The starting design was an antibody Fv set against an ArsR family transcriptional regulator from Hyphomicrobiales.

The target sequence: MSPLESSRQAPADAALLFAALGDTTRLEIVSRLADGRPRSIAQLTEGLALTRQGVAKHLTVLERAGVVASRRVGREHRFAVRPEAIVTARRYLDRVSEQWDDALWRLKSFVEV

The starting Fv: VH: DVQLQESGPSLVKPSQTLSLTCSVTGDVDKAWWISWIRKFPGNRLEYMGYVLSEDLGQYNPSLKSRISITRDTSKNQYYLDLNSVTTEDTATYYCANVWLQYWGQGTLVTVSA VL: DIVLTQSPATLSVTPGNSVSLSCRASQSVYKVLHWYQQKSHESPRLLIKFASTLQSGIPSRFSGSGSGTDFTLSINSVETEDFGMYFCQQSDPNHRTFGGGTKLEIK

Modelled complex:
Amino acid sequence: MSPLESSRQAPADAALLFAALGDTTRLEIVSRLADGRPRSIAQLTEGLALTRQGVAKHLTVLERAGVVASRRVGREHRFAVRPEAIVTARRYLDRVSEQWDDALWRLKSFVEV
Amino acid sequence: DVQLQESGPSLVKPSQTLSLTCSVTGDVDKAWWISWIRKFPGNRLEYMGYVLSEDLGQYNPSLKSRISITRDTSKNQYYLDLNSVTTEDTATYYCANVWLQYWGQGTLVTVSA
Amino acid sequence: DIVLTQSPATLSVTPGNSVSLSCRASQSVYKVLHWYQQKSHESPRLLIKFASTLQSGIPSRFSGSGSGTDFTLSINSVETEDFGMYFCQQSDPNHRTFGGGTKLEIK
């Protein structure tokens, strides 16, 4: 795989994205990253009933699904939410919400005639 | 408080490479991922791209054959290289965090013979 | 590419009056549409994110609405500090684009 192909990895698939978020712990980790600030595994582990190794495994799942990205800073990896993940999730939910509202409006109109 | 500052040459000759640096100081975690944007004469803005890692990012499709965005995390510096410039690349160049909340002051780069 | 068309290109207003600026997308961007202000000699400033969410520190006289292809930035009771350029911006996962801008100027 060329570096250019890697740097252009497709936006997070909505299905993969939501599958990765289908875990209470991973939702909490993402919540701690929601402000866009990068955090280390140590920082993300504070207050969780998990080891750093357990949190690292969850971060691997999130990174694999395109939810977070990391970079090394000194001796530690820090993680932040990927911009594409937020956009993908938002676009999908907005699209579904709009389609659902349209369907309900048409159904209401049919029933009320 | 985060500060972003663009630096580099103000004049570049056609066919050369335009190279700019974005330096991030203060609360650097607010500008963890950096985007580049340019404003042409006539007030048209163009998003150029961002990079999360050497293998992950997004480049404007119209620029992707000529653009490279890199970083030195030990210096909190981010670099824009735009190859094979023409007079149409004359613009004010900005760096911003990936969420486009925090912007540098901008630097005017003129491309002329 | 998703093209964002802003109208009008120039809008003249007397301070104290209210205005609305239009942004239309060539295809649906759902609610992933943001608004920026740029005054002379300044960098762009984020005003509204995701169509209607006011950015922290932005006066409440600014508001945004819309979804799909049609979006509006509203400024209630324009102040002299509000004159300048206004841009919309969409974040398609493959490519982000800006509208051409609306110049807000004193009448």
């Amino acid at each position: 795989m060329s570096p250019l192909e890697s740097s252009r990895q497709a936006p997070a698939d909505a299905a993969l994205l939501f599958a990765a978020l289908g875990d209470t712990t991973r939702l909490e980790i993402v919540s701690r990253l929601a402000d866009g600030r990068p955090r280390s595994i140590a920082q993300l582990t504070e207050g969780l009933a998990l080891t750093r190794q357990g949190v690292a495994k969850h971060l691997t799942v999130l990174e694999r699904a395109g939810v977070v990205a990391s970079r090394r800073v000194g001796r530690e990896h820090r993680f932040a939410v990927r911009p594409e993940a937020i956009v993908t999730a938002r676009r999908y939910l907005d699209r579904v919400s709009e389609q659902w509202d349209d369907a309900l409006w048409r159904l209401k109109s049919f029933v009320e005639v | 408080d985060v500060q972003l500052q663009e630096s580099g040459p103000s004049l570049v000759k056609p066919s050369q490479t335009l190279s700019l640096t974005c330096s991030v100081t203060g609360d650097v975690d607010k500008a963890w991922w950096i985007s580049w944007i340019r404003k042409f004469p006539g007030n048209r803005l163009e998003y150029m791209g961002y990079v999360l890692s050497e293998d992950l990012g997004q480049y404007n499709p119209s620029l992707k054959s000529r653009i490279s965005i890199t970083r030195d995390t030990s210096k909190n510096q981010y670099y824009l290289d735009l190859n094979s410039v023409t007079t149409e690349d004359t613009a004010t160049y900005y760096c911003a965090n990936v969420w486009l909340q925090y912007w540098g002051q901008g630097t005017l780069v003129t491309v002329s013979a | 590419d998703i093209v964002l068309t802003q109208s009008p290109a120039t809008l003249s207003v007397t301070p104290g009056n209210s205005v609305s600026l239009s942004c239309r997308a060539s295809q649906s961007v759902y609610k992933v549409l943001h608004w920026y202000q740029q005054k002379s000699h300044e960098s762009p400033r984020l005003l509204i994110k995701f169509a209607s969410t006011l950015q922290s520190g932005i006066p409440s006289r600014f508001s945004g609405s819309g979804s799909g292809t049609d979006f509006t930035l509203s400024i209630n009771s324009v102040e002299t500090e509000d004159f300048g350029m206004y841009f919309c911006q969409q974040s398609d996962p493959n490519h982000r684009t800006f509208g051409g801008g609306t110049k807000l100027e004193i009448k």

Every structure and every effect on binding here came from a prediction model, so they are presumably reasonable guesses, but none was measured. Numbering runs sequentially along each chain. Binder residues carry the label VH or VL, and unlabelled residues belong to the target.

VH lay across the target's strands, with VH W32 against R71, V73 and R78, and with VH D27 and VH D29 forming salt bridges to R37 and R78. VH Y50 and VH W99 met the start of a helix at P83, and VL followed that helix through V87, R90, R91 and D94. Each candidate was made from the best design so far, the template, and compared with it.

The first candidate was VH L52->V/L100->F. In CDR-H2, VH L52 had rested against R82 and P83, while VH L100 in CDR-H3 had no lasting contact. Predicted affinity rose, and this became the template. The valine only grazed A69 and R82, and the phenylalanine stayed clear of the target, but VH W33 and VL S91 gained hydrogen bonds to V81 and R91. A shorter side chain may have let the chains settle better, though neither mutation can be credited alone.

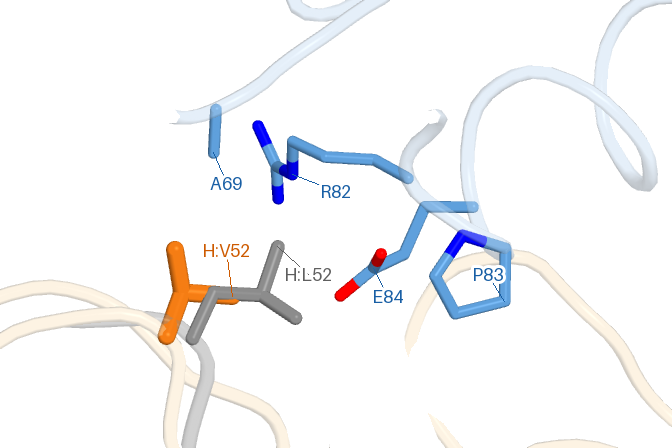
VH L52->V near A69, R82, P83 and E84, with the old side chain gray, the new one orange and target residues blue. Here and below, any dashes link polar atoms that lie close in one sampled model; only those that persist from model to model count as bonds in the text.

Next, VH V52->F put an aromatic ring where the valine had brushed A69 and R82. Predicted affinity fell. The ring reached A69, S70 and R71, but VH W33 lost its bond to the V81 backbone, suggesting that the bulk disturbed its neighbours.

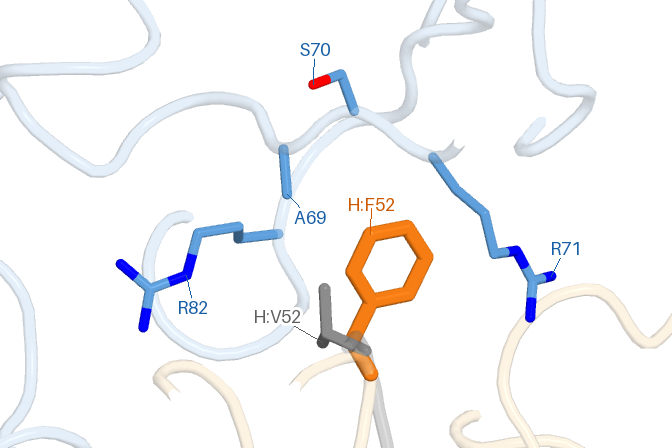
VH V52->F with A69, S70, R71 and R82.

VH W32->L replaced the CDR-H1 tryptophan that spanned P38, R71, V73, R78 and A80. Predicted affinity decreased sharply, and the model could no longer place the Fv reliably. Leucine probably could not cover this broad patch, where a flat ring suits both nonpolar groups and arginine side chains.

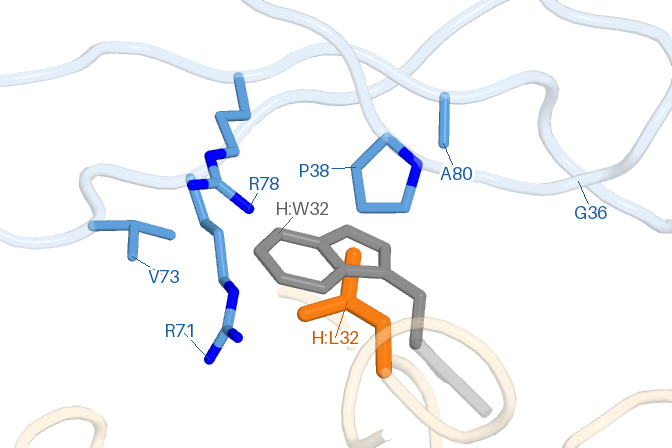
VH W32->L among P38, R71, V73, R78 and A80.

VH D29->Y/Y50->N changed the aspartate paired with R78 and the tyrosine that lay on P83 and hydrogen-bonded to E84. Predicted affinity was far lower, with no dependable binding mode. Losing the charge, the ring or both could have been responsible.

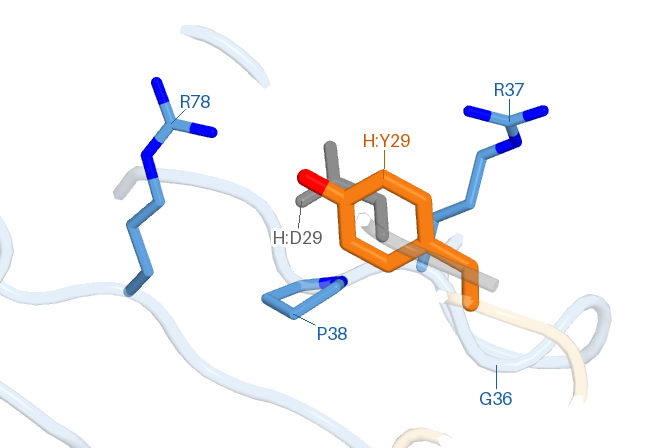
VH D29->Y beside R37, P38 and R78.

Then came VH V52->L/S53->T/Q58->N with VL S91->T. Those VH residues had made little or no contact, whereas VL S91 had touched V87 and bonded to R91. Predicted affinity decreased. The leucine met A69 and R82, but VL T91 lost the bond and VL V32 slipped off V87 and R90. A looser hold on the helix was one plausible cause.

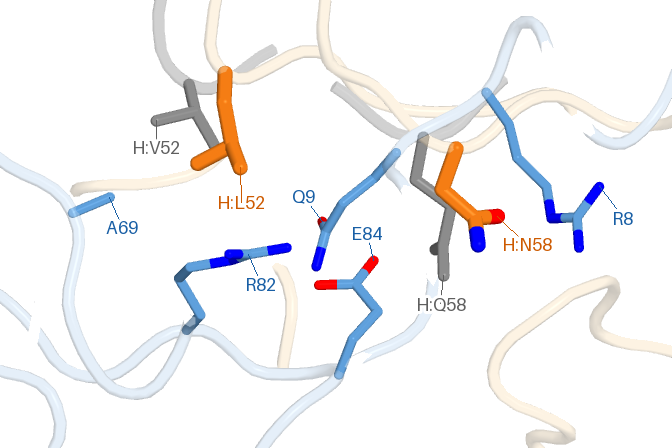
VH V52->L/Q58->N near A69, R82 and E84.

VL Y30->G removed a CDR-L1 ring that had leaned on R91, D94 and R95. Predicted affinity increased, and the glycine was carried forward. It hardly reached D94 and E98, but nearby VL S28 gained a backbone hydrogen bond with R91. Glycine's small size and flexibility may have let the loop fit the helix better.

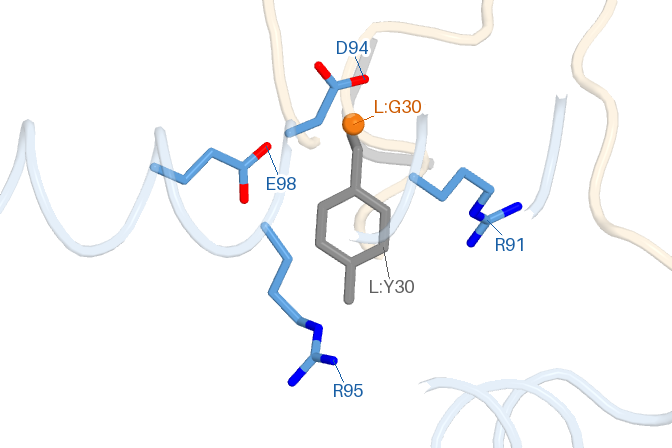
VL Y30->G facing R91, D94, R95 and E98.

In CDR-L3, VL Q90->V/S91->M changed a glutamine that skimmed R91 and the serine bonded to it. Predicted affinity was lower. The valine made no contact, the methionine kept V87 without the bond, and across the interface VH D29 lost its salt bridge. As with threonine, a larger residue at VL 91 may have fitted poorly, though neither was tried alone.

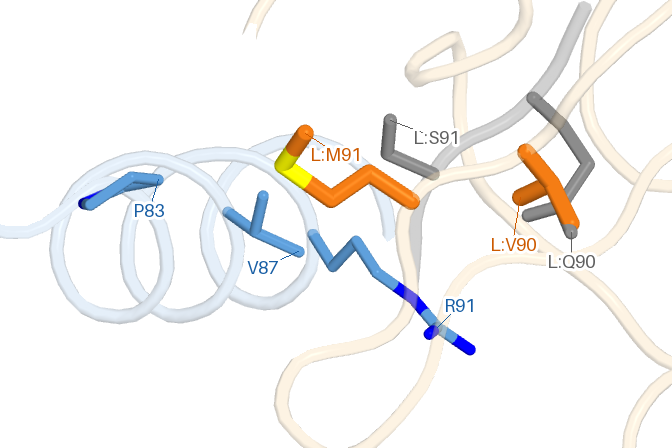
VL Q90->V/S91->M with P83, V87 and R91.

VH W33->Y exchanged the CDR-H1 ring that sat on A69 and A80 and bonded to the V81 backbone. Predicted affinity was essentially unchanged, so the template stayed. The tyrosine touched R71 and the stretch from A80 to P83, and bonded to the A80 backbone instead. Apparently either ring could supply a flat face and a hydrogen-bond donor.

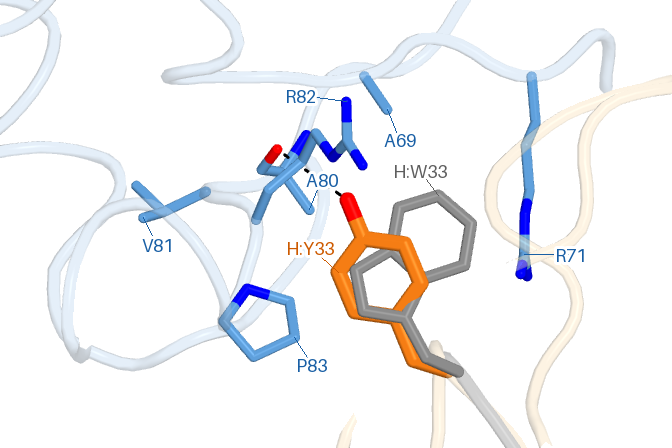
VH W33->Y with A69, R71 and A80 through P83.

The following candidate joined VH W33->N/Y50->H to VL V29->I/F50->G. The VH rings had covered the surface from A69 to E84, VL F50 had lain against R90, and VL V29 had just reached R91. Predicted affinity fell steeply, and no trustworthy complex emerged. Shrinking or removing several rings at once probably gave up too much surface.

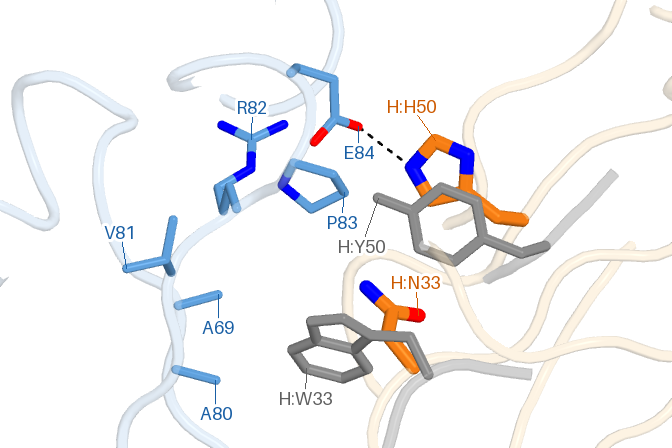
VH W33->N/Y50->H near A69, A80, P83 and E84.

VH D29->E/K30->L/L56->Y came with VL D92->L. VH D29 had engaged P38 and R78, and VH L56 had touched R82. VH K30 had been marginally in contact with R37, and VL D92 with V87 and R91. Predicted affinity was much lower. The Fv's placement was too uncertain to point to any one mutation.

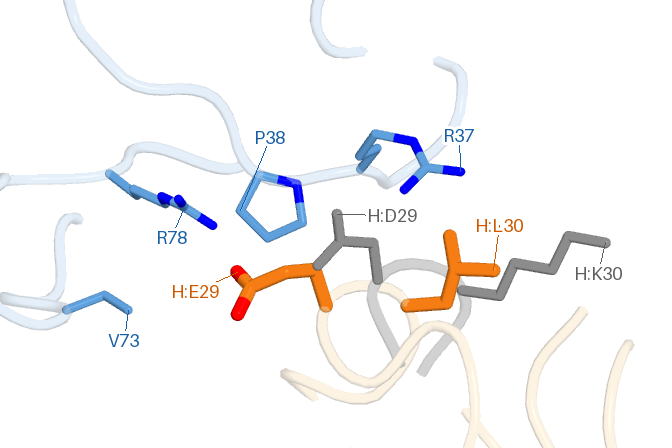
VH D29->E/K30->L beside R37, P38 and R78.

VL K31->R/V32->I made conservative swaps in CDR-L1, where the lysine had contacted D94 and the valine R90 and R91. Predicted affinity decreased greatly. Both new residues kept those partners, and the isoleucine added V87, but VL S28 lost its bond to R91 and VL S91 left V87. Extra bulk may have shifted the loops, although the contacts hardly explained so large a drop.

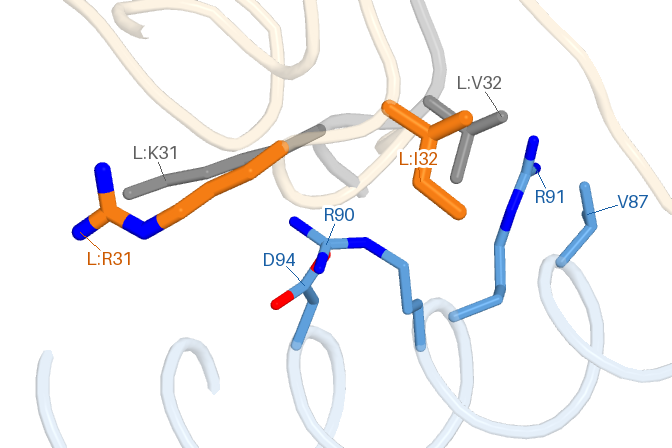
VL K31->R/V32->I along V87, R90, R91 and D94.

In CDR-L2, VL F50->L replaced the ring lying against R90. Predicted affinity fell. Leucine still touched R90, but it cannot make the cation-pi interaction that an aromatic face offers arginine, which may account for the difference.

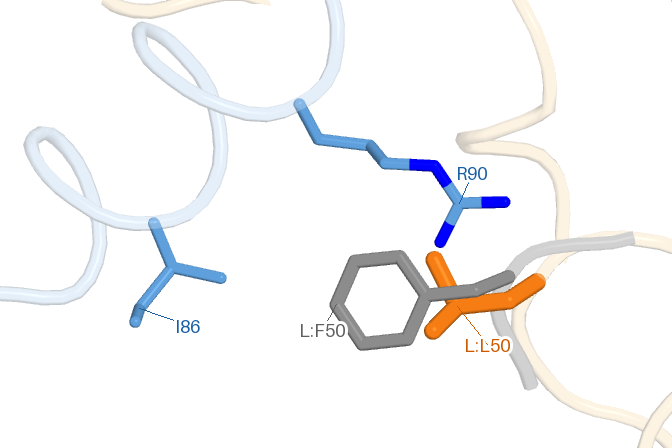
VL F50->L next to I86 and R90.

VL G30->F/N94->Y placed rings at positions that had only skirted the target, the glycine at D94 and E98 and the asparagine at Q9. Predicted affinity was lower. The phenylalanine regained the original tyrosine's partners, R91, D94 and R95, and VL Y94 reached A12. This fitted the idea that bulk at VL 30 was unhelpful, though the second mutation could have contributed.

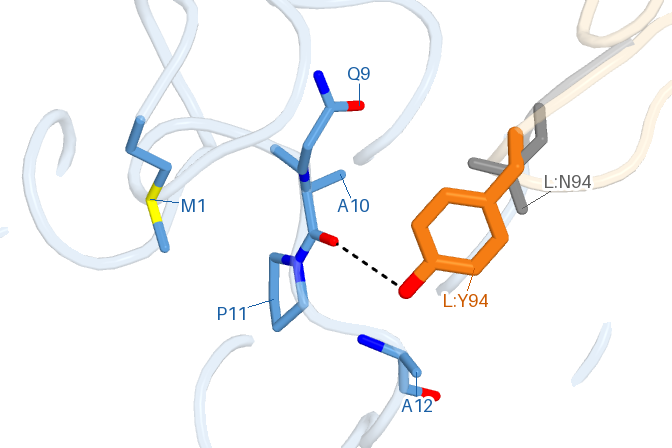
VL N94->Y near Q9, P11 and A12.

VH D29->E with VL D92->A lengthened the acid paired with R78 and removed the one at the fringe of V87 and R91. Predicted affinity decreased. The glutamate bridged both R37 and R78, and the alanine remained peripheral, so the contacts did not explain the result.

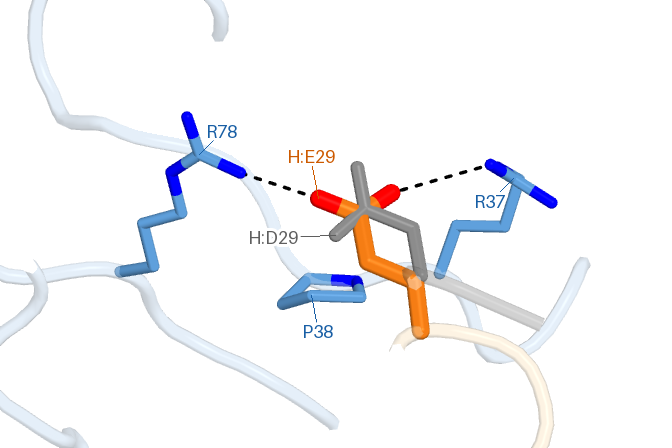
VH D29->E with R37, P38 and R78.

Next was VH W33->Y/S53->N/Q58->N with VL D92->T. The tryptophan had bonded to V81, VH S53 had been out of contact, VH Q58 had grazed E84, and VL D92 had skimmed V87 and R91. Predicted affinity was higher, and all these mutations entered the template. VH Y33 bonded to the A80 backbone, VH N53 to the S70 backbone and VH N58 to E84, while the backbones of VH V51 and VH V52 bonded to R71. VL T92 stayed at the edge. Since the tyrosine alone had been neutral, the gain probably needed at least one other mutation, perhaps through this wider polar network.

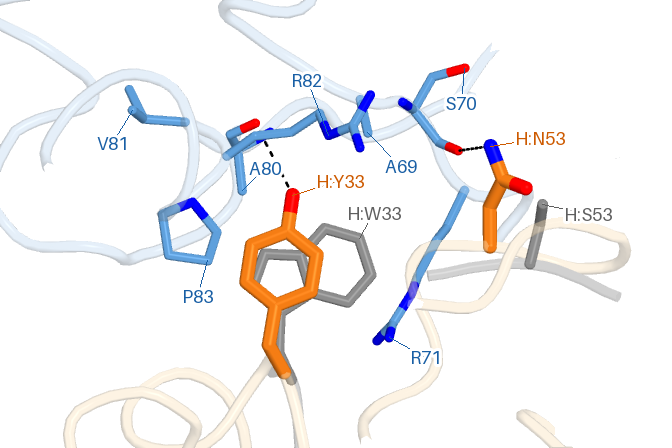
VH W33->Y/S53->N with S70, R71, A80, V81 and P83.

VH D27->E/W99->Y altered the acid paired with R37 and the CDR-H3 ring covering P83, I86 and V87. Predicted affinity held about level, and the template was kept. The glutamate lost the salt bridge, the tyrosine retained P83 and I86, and VH N53 lost its bond to S70. None of the lost contacts therefore seemed indispensable.

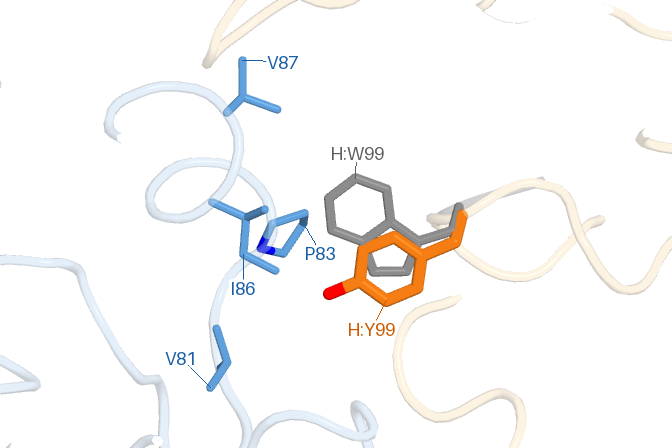
VH W99->Y against P83, I86 and V87.

VH D29->A with VL G30->L changed the partner of R78 and the glycine near D94. Predicted affinity fell a long way. The alanine touched R37 and P38 but could form no salt bridge. The leucine met R91 and D94, while VL S28 lost its bond and VL V32 came away from R90 and R91. Lost charge pairing and a crowded CDR-L1 were both plausible causes.

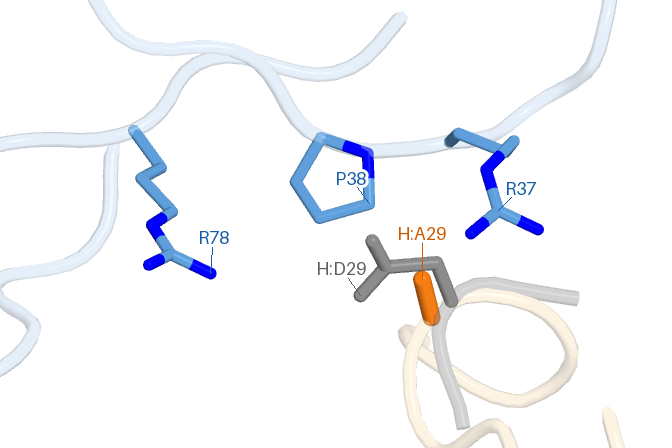
VH D29->A beside R37, P38 and R78.

VH V52->E put a charge where the valine had rested on R82 and bonded through its backbone to R71. Predicted affinity decreased. The glutamate kept that bond and paired with R82, but it also sat near the negative E84, and VH Y33 traded its bond to A80 for one to V81. Repulsion and added length may have outweighed the salt bridge.

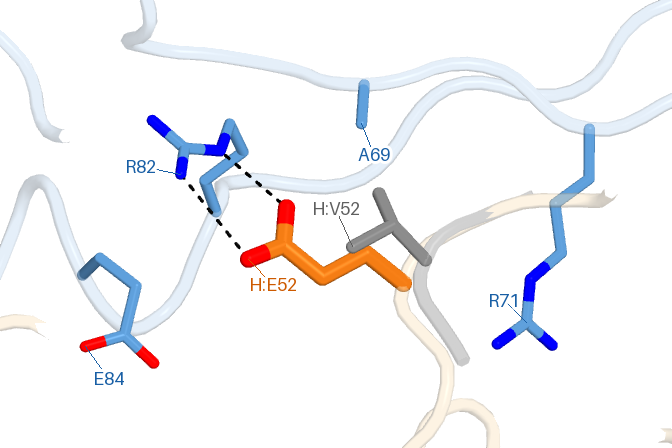
VH V52->E among A69, R71, R82 and E84.

The best design overall thus carried VH W33->Y/L52->V/S53->N/Q58->N/L100->F and VL Y30->G/D92->T. Its predicted affinity was far higher than that of the start, and its interface was modelled with confidence.

Its sequence: VH: DVQLQESGPSLVKPSQTLSLTCSVTGDVDKAWYISWIRKFPGNRLEYMGYVVNEDLGNYNPSLKSRISITRDTSKNQYYLDLNSVTTEDTATYYCANVWFQYWGQGTLVTVSA VL: DIVLTQSPATLSVTPGNSVSLSCRASQSVGKVLHWYQQKSHESPRLLIKFASTLQSGIPSRFSGSGSGTDFTLSINSVETEDFGMYFCQQSTPNHRTFGGGTKLEIK

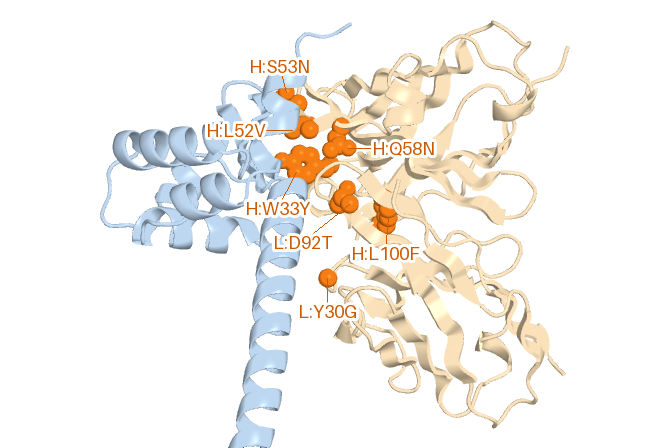
The whole final complex, with the target pale blue, the binder pale orange and side chains that differ from the start as orange spheres.

What the predictions favored against this target was aromatic cover of the strands and the adjoining helix. The clearest cases were tryptophan at VH 32, over P38, R71 and V73, and phenylalanine at VL 50, against R90. Leucine was a poor substitute for either. Tryptophan or tyrosine served at VH 33 and apparently at VH 99. Tyrosine at VH 50, facing P83 and E84, and aspartate at VH 29, facing R78, looked worth keeping, though they were only changed alongside other positions.

Between those anchors, the predictions favored compact residues: valine at VH 52, glycine at VL 30 and, less certainly, serine at VL 91 and the original VL K31 and VL V32. Asparagines at VH 53 and VH 58 offered hydrogen bonds to S70 and E84 as part of a favorable combination. The things to avoid were stripping away the aromatic anchors, putting bulk or an acid at VH 52, and enlarging the VL residues along the helix, where added contacts repeatedly came with lower predicted affinity.